# Nanobody design review: a SLAP domain-containing protein

The target was a SLAP domain-containing protein from Lactobacillus crispatus.

Target sequence: MINGSEETTTVSTQDNTTTEILLTHNAYVYDSEANPIYQNDNKLVLKAGDTIKPLDNGKKYSIKGKLFYKVAKNQFVKVANTVSYYKLAHNSFVYNKHGKAVKKNGKRILLKKNKHISLHSDKVVKIKGKKFYQLKDGSFIKARNVKRIG

Starting nanobody, numbered sequentially rather than by an antibody scheme: QVQLVESGGGLVQAGGSLRLSCAASGATSSISIMTWFRQAPGKEREFVAAVIIEPDYTTYLPSVKGRFTISRDNAKNTVYLQMSSLKPEDTAVYYCGGRDPANDSPRPTYDYWGQGTQVTVSS

In silico complex, binder last:
Amino acid sequence: MINGSEETTTVSTQDNTTTEILLTHNAYVYDSEANPIYQNDNKLVLKAGDTIKPLDNGKKYSIKGKLFYKVAKNQFVKVANTVSYYKLAHNSFVYNKHGKAVKKNGKRILLKKNKHISLHSDKVVKIKGKKFYQLKDGSFIKARNVKRIG
Amino acid sequence: QVQLVESGGGLVQAGGSLRLSCAASGATSSISIMTWFRQAPGKEREFVAAVIIEPDYTTYLPSVKGRFTISRDNAKNTVYLQMSSLKPEDTAVYYCGGRDPANDSPRPTYDYWGQGTQVTVSS
């Protein structure tokens, strides 16, 4: 019963860190019960423009009805104070403002699943009864294919 | 190893426009975020705008959204801040900062900073 022990130990040493996420607002740091953490006589605050490295592969913890990233042992930052990142949950065509698929060289432009995308805004736009997000380049993608990851 | 140099600041009348540049040189390929901050005398540093290099996402301080545009020219390794409809409260020294995620810290600061460029908006 020797043949499995080495393989099991190599995975257990890896940290649960994830991609850096930008703070868009000054952010208080909270404990696991959503109480503000103090340093001396002031609430611990991270500044807008700085980044965090959420633990647990970017898991969002729900604490007292709000979503948080874990940034250290017993330290949490509200997701609402971070930049929103988006990716495709499915392979997706790109559309124009009239809801027609955009073509390049006679072929519809296809964006692959898991591609990170840049939205013009996080507001949903309806075109001919279907929901879209506008991409930063002015084109559109079906909203059901977009997953917020940050 | 990376140097950031801001330029484009100056004196401008309210309602006017300026374009700030942050030129990056050196080992720039690991920079993940370029950010503009500003600091007025006697005030704390304030986040203004950032571009996240991949997936090329931009975000802004709410009070400048719609008036300022951050953009990037990959060929020149330069980030711009186009400022329009300038107000006296935009008067500050503007700094660019560059973030390199290879620094393994739970709360990293920007790794590279320019020396700043003064923007003065007269009424």

All structures and changes in binding described here were computed, not measured.

## Arg107Leu

The first variant carried Arg107Leu in CDR3 and was far inferior by the score to the starting design, which remained the reference. Arg107 had rested against target Leu46, whereas the variant could not be placed reliably on the target. Leucine is hydrophobic enough for such a contact, so arginine's reach or polar tip may have mattered.

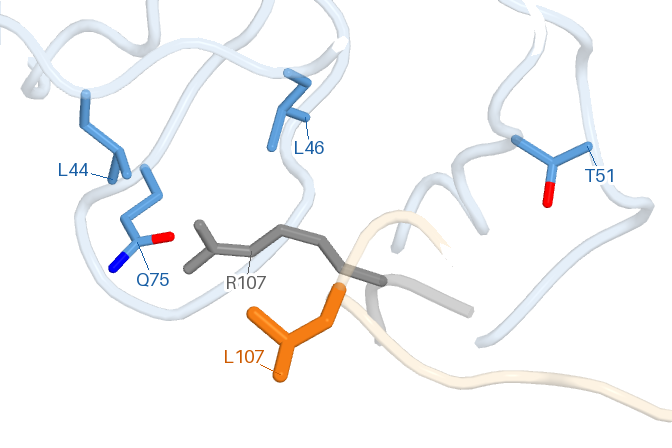
Arg107Leu overlaid on the earlier pose, with the old side chain gray, the new one orange, and target Leu44, Leu46, Thr51 and Gln75 blue. The close-ups each come from a single predicted structure, whose polar contacts are dashed; the text follows the consensus of the predictions, so the two can differ.

## Pro55Leu, Asp56Gly and Asp100Glu

Pro55Leu and Asp56Gly in CDR2, with Asp100Glu in CDR3, were predicted to destabilize the complex greatly. Pro55 had touched target Tyr85 and His116, and the backbones of binder residues 55 and 56 had hydrogen-bonded to target Ser118 and Lys136, respectively. Asp100 had no steady partner. No dependable pose emerged; glycine may have loosened CDR2, but the mutations were not separated.

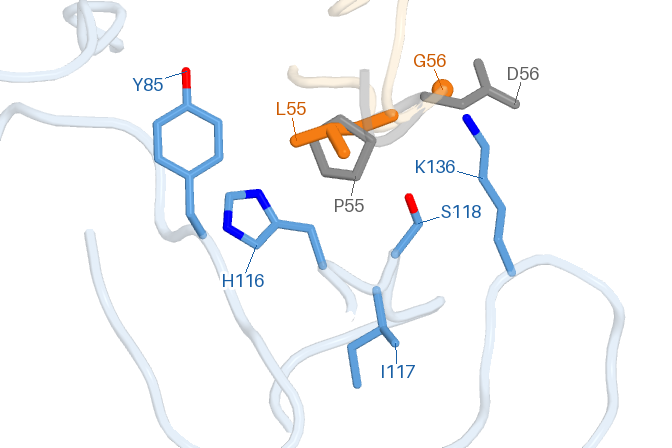
Pro55Leu and Asp56Gly overlaid on the earlier pose, near target Tyr85, His116, Ser118 and Lys136.

## Pro101Phe

With Pro101Phe in CDR3, the nanobody was much less likely to bind, by the model. Pro101 had only grazed target Glu20 and Lys53, and the variant's placement was uncertain. Those faint contacts explained little, though the loop may have needed proline's rigidity or small size.

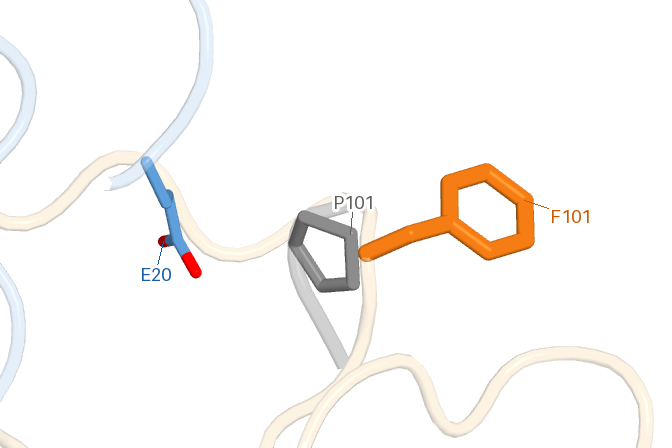
Pro101Phe overlaid on the earlier pose, beside target Glu20.

## Ser29Phe, Glu54Asp and Asn103Asp

This variant combined Ser29Phe, Glu54Asp and Asn103Asp, one in each CDR, and was far inferior by the score. None of the original residues had a steady target contact, yet the variant had no reliable pose. The contacts did not explain the result.

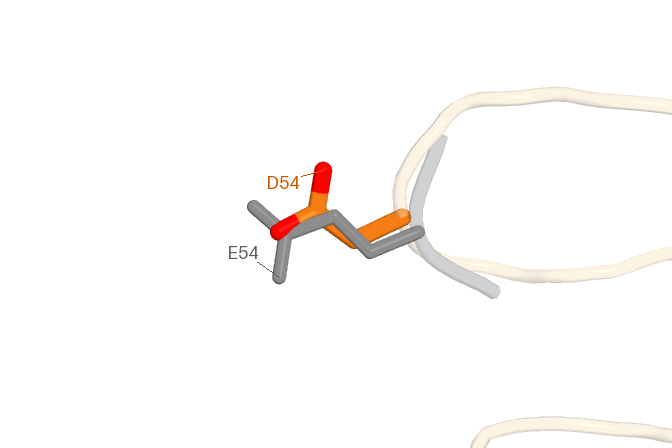
Glu54Asp overlaid on the earlier pose, with no target residue near enough to draw.

## Tyr57Leu

Tyr57Leu in CDR2 was predicted to stabilize the complex, and the variant became the reference. Tyrosine had lain against target Val83; leucine kept that contact and added target Tyr85. The smaller aliphatic side chain probably fitted this hydrophobic patch more comfortably than the ring had.

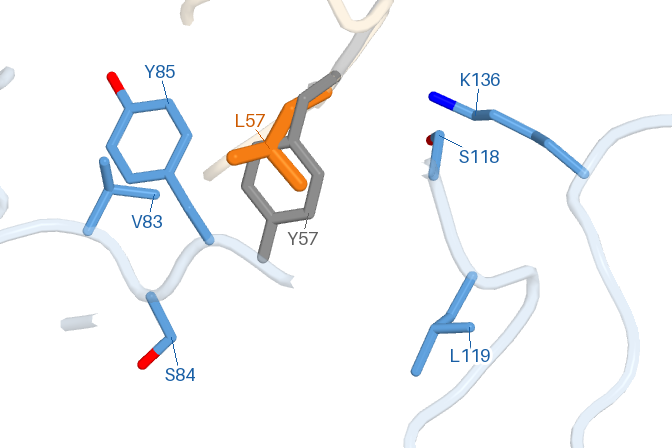
Tyr57Leu with target Val83, Tyr85, Ser118 and Lys136.

## Pro106Val

Adding Pro106Val in CDR3 gave a variant that was superior by the score and was carried forward. Pro106 had made no steady contact, but valine lay against target Lys53, whose long hydrocarbon stem can accept a nonpolar neighbor. Binder Arg107 also gained a hydrogen bond to the backbone of target Thr51, suggesting that removing proline let the loop settle closer.

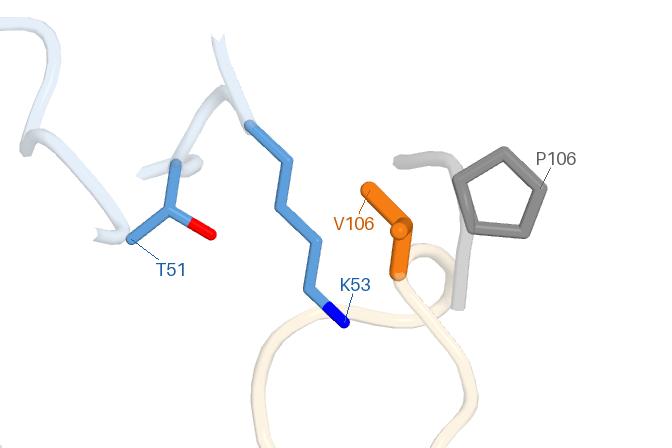
Pro106Val beside target Thr51 and Lys53.

## Tyr110Ser

Tyr110Ser in CDR3 made binding much less likely, by the model, and was not kept. Tyr110 had covered target Gly49 and hydrogen-bonded to its backbone; with serine, no trustworthy pose was found. Glycine leaves the main chain open to a flat ring, and serine was probably too short to replace either interaction.

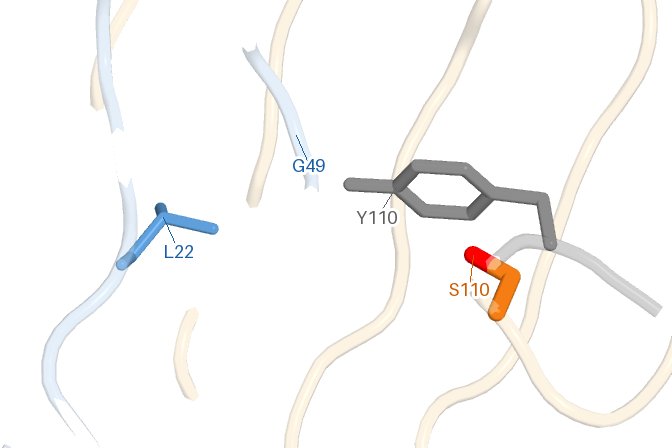
Tyr110Ser near target Leu22 and Gly49.

## Pro55Leu, Leu57Ala and Thr59Pro

Together, the CDR2 mutations Pro55Leu, Leu57Ala and Thr59Pro were predicted to stabilize the complex, and all three entered the reference. Pro55 had by then touched only target Tyr85, while leucine also reached target His116. Pro59 kept threonine's contact with target Thr24 and added target Val83. Ala57, however, only brushed the Val83 and Tyr85 patch that Leu57 had covered.

Elsewhere, binder Phe47 met target Leu22, and target His116 gained a contact with binder Asp56 and a hydrogen bond with the backbone of binder Glu54. The loop appeared to have spread its packing more widely, though no single mutation could be credited. Pro55Leu had also been part of a far inferior variant, so its context evidently mattered.

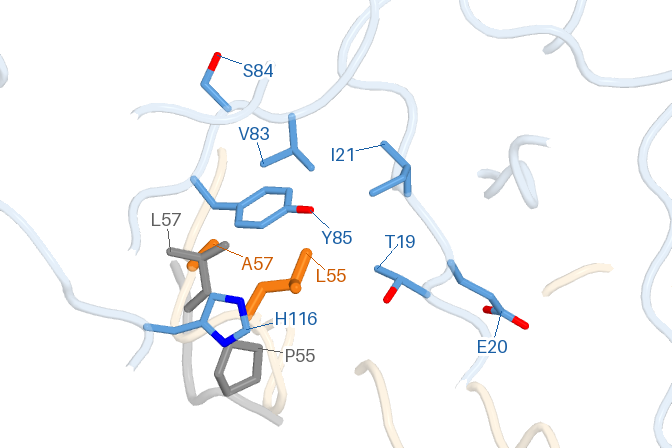
Pro55Leu and Leu57Ala with target residues including Val83, Tyr85 and His116.

## Glu54Thr

By the score, Glu54Thr in CDR2 was far inferior to the new reference. The backbone of Glu54 had hydrogen-bonded to target His116, whereas Thr54 held no steady contact. Since the bond came from the main chain, the effect was probably indirect, with the branched threonine favoring a different loop shape.

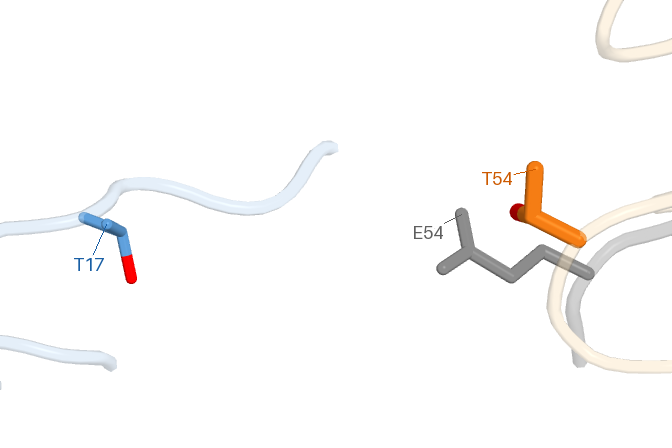
Glu54Thr near target Thr17.

## Tyr110Phe

Tyr110Phe, which removed only a hydroxyl, was predicted to destabilize the complex severely. Tyrosine had both packed against target Gly49 and bonded to its backbone, and the variant could not be positioned with confidence. A ring without the hydrogen-bonding group was apparently not enough.

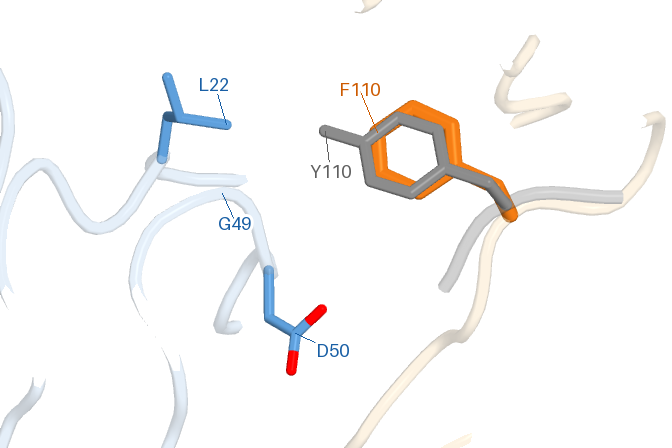
Tyr110Phe with target Leu22, Gly49 and Asp50.

## Tyr110Gln

The Tyr110Gln variant was much less likely to bind, by the model. Glutamine preserved the hydrogen bond to the backbone of target Gly49 but not the packing. Binder Thr109 lost its hydrogen bonds to target Asp50 and Thr51, and binder Glu54 its bond to target His116, although the backbone of binder Leu55 gained one to target Ser118. Together with the serine and phenylalanine results, this suggested that position 110 needed both ring and hydroxyl.

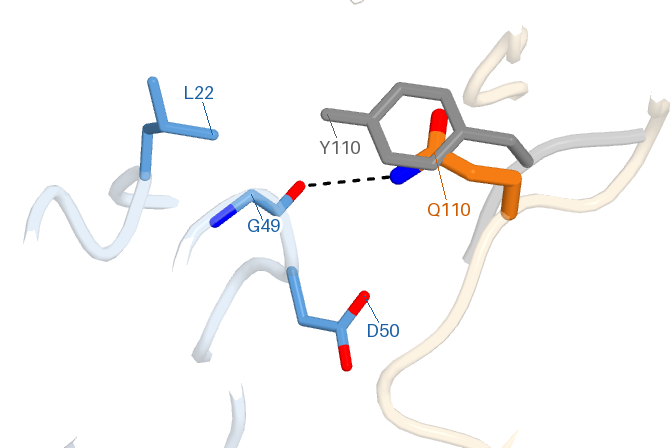
Tyr110Gln beside target Leu22, Gly49 and Asp50.

## Glu54Ile, Pro59Asn and Ser105Leu

Combining Glu54Ile and Pro59Asn in CDR2 with Ser105Leu in CDR3 left the design far inferior by the score. Glu54 had bonded to target His116, Pro59 had sat against target Thr24 and Val83, and Ser105 had no steady partner. The variant yielded no reliable pose. Isoleucine branches near the backbone as threonine does, and asparagine is polar for a site beside valine, but either explanation remained a guess.

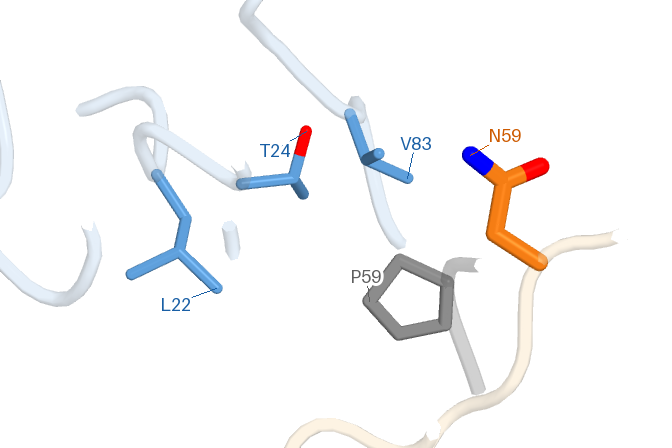
Pro59Asn with target Leu22, Thr24 and Val83.

## Pro101Val, Thr109Asp and Tyr110Met

Pro101Val, Thr109Asp and Tyr110Met, all in CDR3, were predicted to destabilize the complex greatly. Pro101 had merely skimmed target Glu20, but Thr109 had packed against and hydrogen-bonded to target Asp50 and Thr51, next to Tyr110 on target Gly49. The new pose was too uncertain to read. Aspartate could have repelled target Asp50, and methionine lacked tyrosine's ring and hydroxyl, though neither effect was isolated.

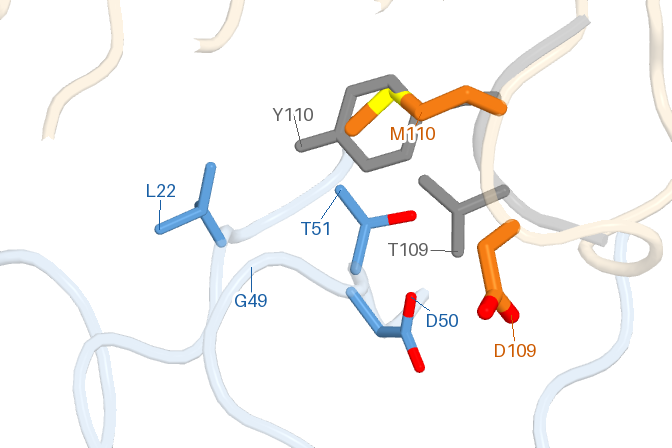
Thr109Asp and Tyr110Met overlaid on the earlier pose, with target Leu22, Gly49, Asp50 and Thr51.

## Asp104Tyr

Asp104Tyr in CDR3 made the nanobody far less likely to bind, by the model. Asp104 had formed a salt bridge with target Lys53 in the starting design but had no steady contact in the reference, and tyrosine scarcely reached that lysine. The pose shifted, bringing binder Pro59 onto target Leu22 and binder Pro108 onto target Thr51. In exchange, target His116 lost its bond with binder Glu54 and its packing with binder Asp56, and binder Thr109 lost its bond to target Asp50. The cost may have come from this wider rearrangement.

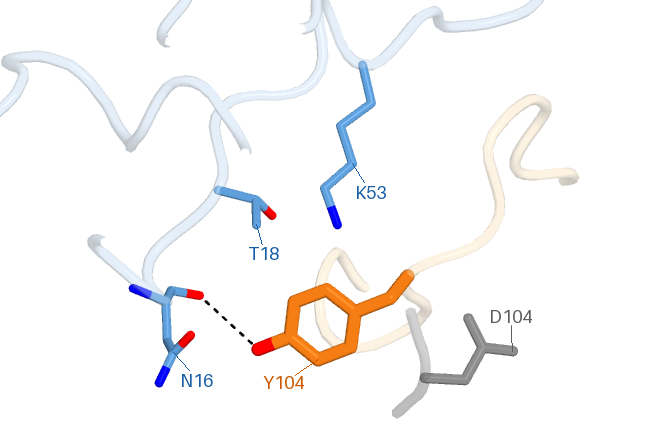
Asp104Tyr with the old binder overlaid on the new pose, near target Asn16, Thr18 and Lys53.

## Thr58Trp

Thr58Trp in CDR2 was far inferior by the score, leaving the reference unchanged. Threonine had hydrogen-bonded to target Lys136, which tryptophan hardly touched. The nanobody moved, so that its Pro59 met target Leu22 while its Asp56 left target His116. A small hydroxyl able to accept a bond from lysine probably suited this site better than a bulky indole.

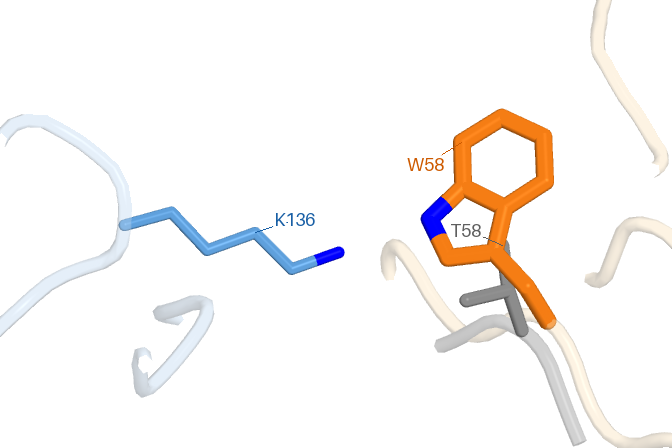
Thr58Trp beside target Lys136.

## The final design and what the predictions favored

The best design carried Pro55Leu, Tyr57Ala (by way of leucine), Thr59Pro and Pro106Val. It was far superior to the start by the score, and its interface was predicted with confidence.

Final sequence: QVQLVESGGGLVQAGGSLRLSCAASGATSSISIMTWFRQAPGKEREFVAAVIIELDATPYLPSVKGRFTISRDNAKNTVYLQMSSLKPEDTAVYYCGGRDPANDSVRPTYDYWGQGTQVTVSS

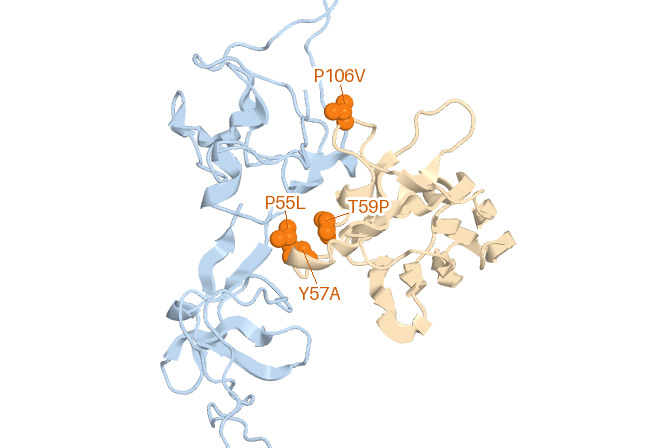
The final complex, with the target pale blue, the binder pale orange and the side chains that differ from the start as orange spheres.

In CDR3, the predictions favored Tyr110, with both ring and hydroxyl, at target Gly49. Beside it, the small, neutral Thr109 bonded to target Asp50 and the Thr51 backbone. Framework Phe37 and Phe47 added aromatic packing around the same glycine, while binder Glu44 and Arg99 formed salt bridges with target Lys47 and Glu20. These four binder residues were never varied, and Arg99 also lay near the like charge of target Lys53.

In CDR2, the favored arrangement set nonpolar Ile52, Leu55 and Pro59 across target Leu22, Thr24, Val83, Tyr85 and His116, with an aliphatic residue at binder position 57. It kept binder Glu54 and Asp56 at target His116 and the hydroxyl of binder Thr58 at target Lys136.

The predictions argued against replacing binder Tyr110, placing aromatic bulk at binder positions 58, 101 or 104, or using threonine at 54 or leucine at 107. Even loop residues with little direct contact were not safely assumed free to change.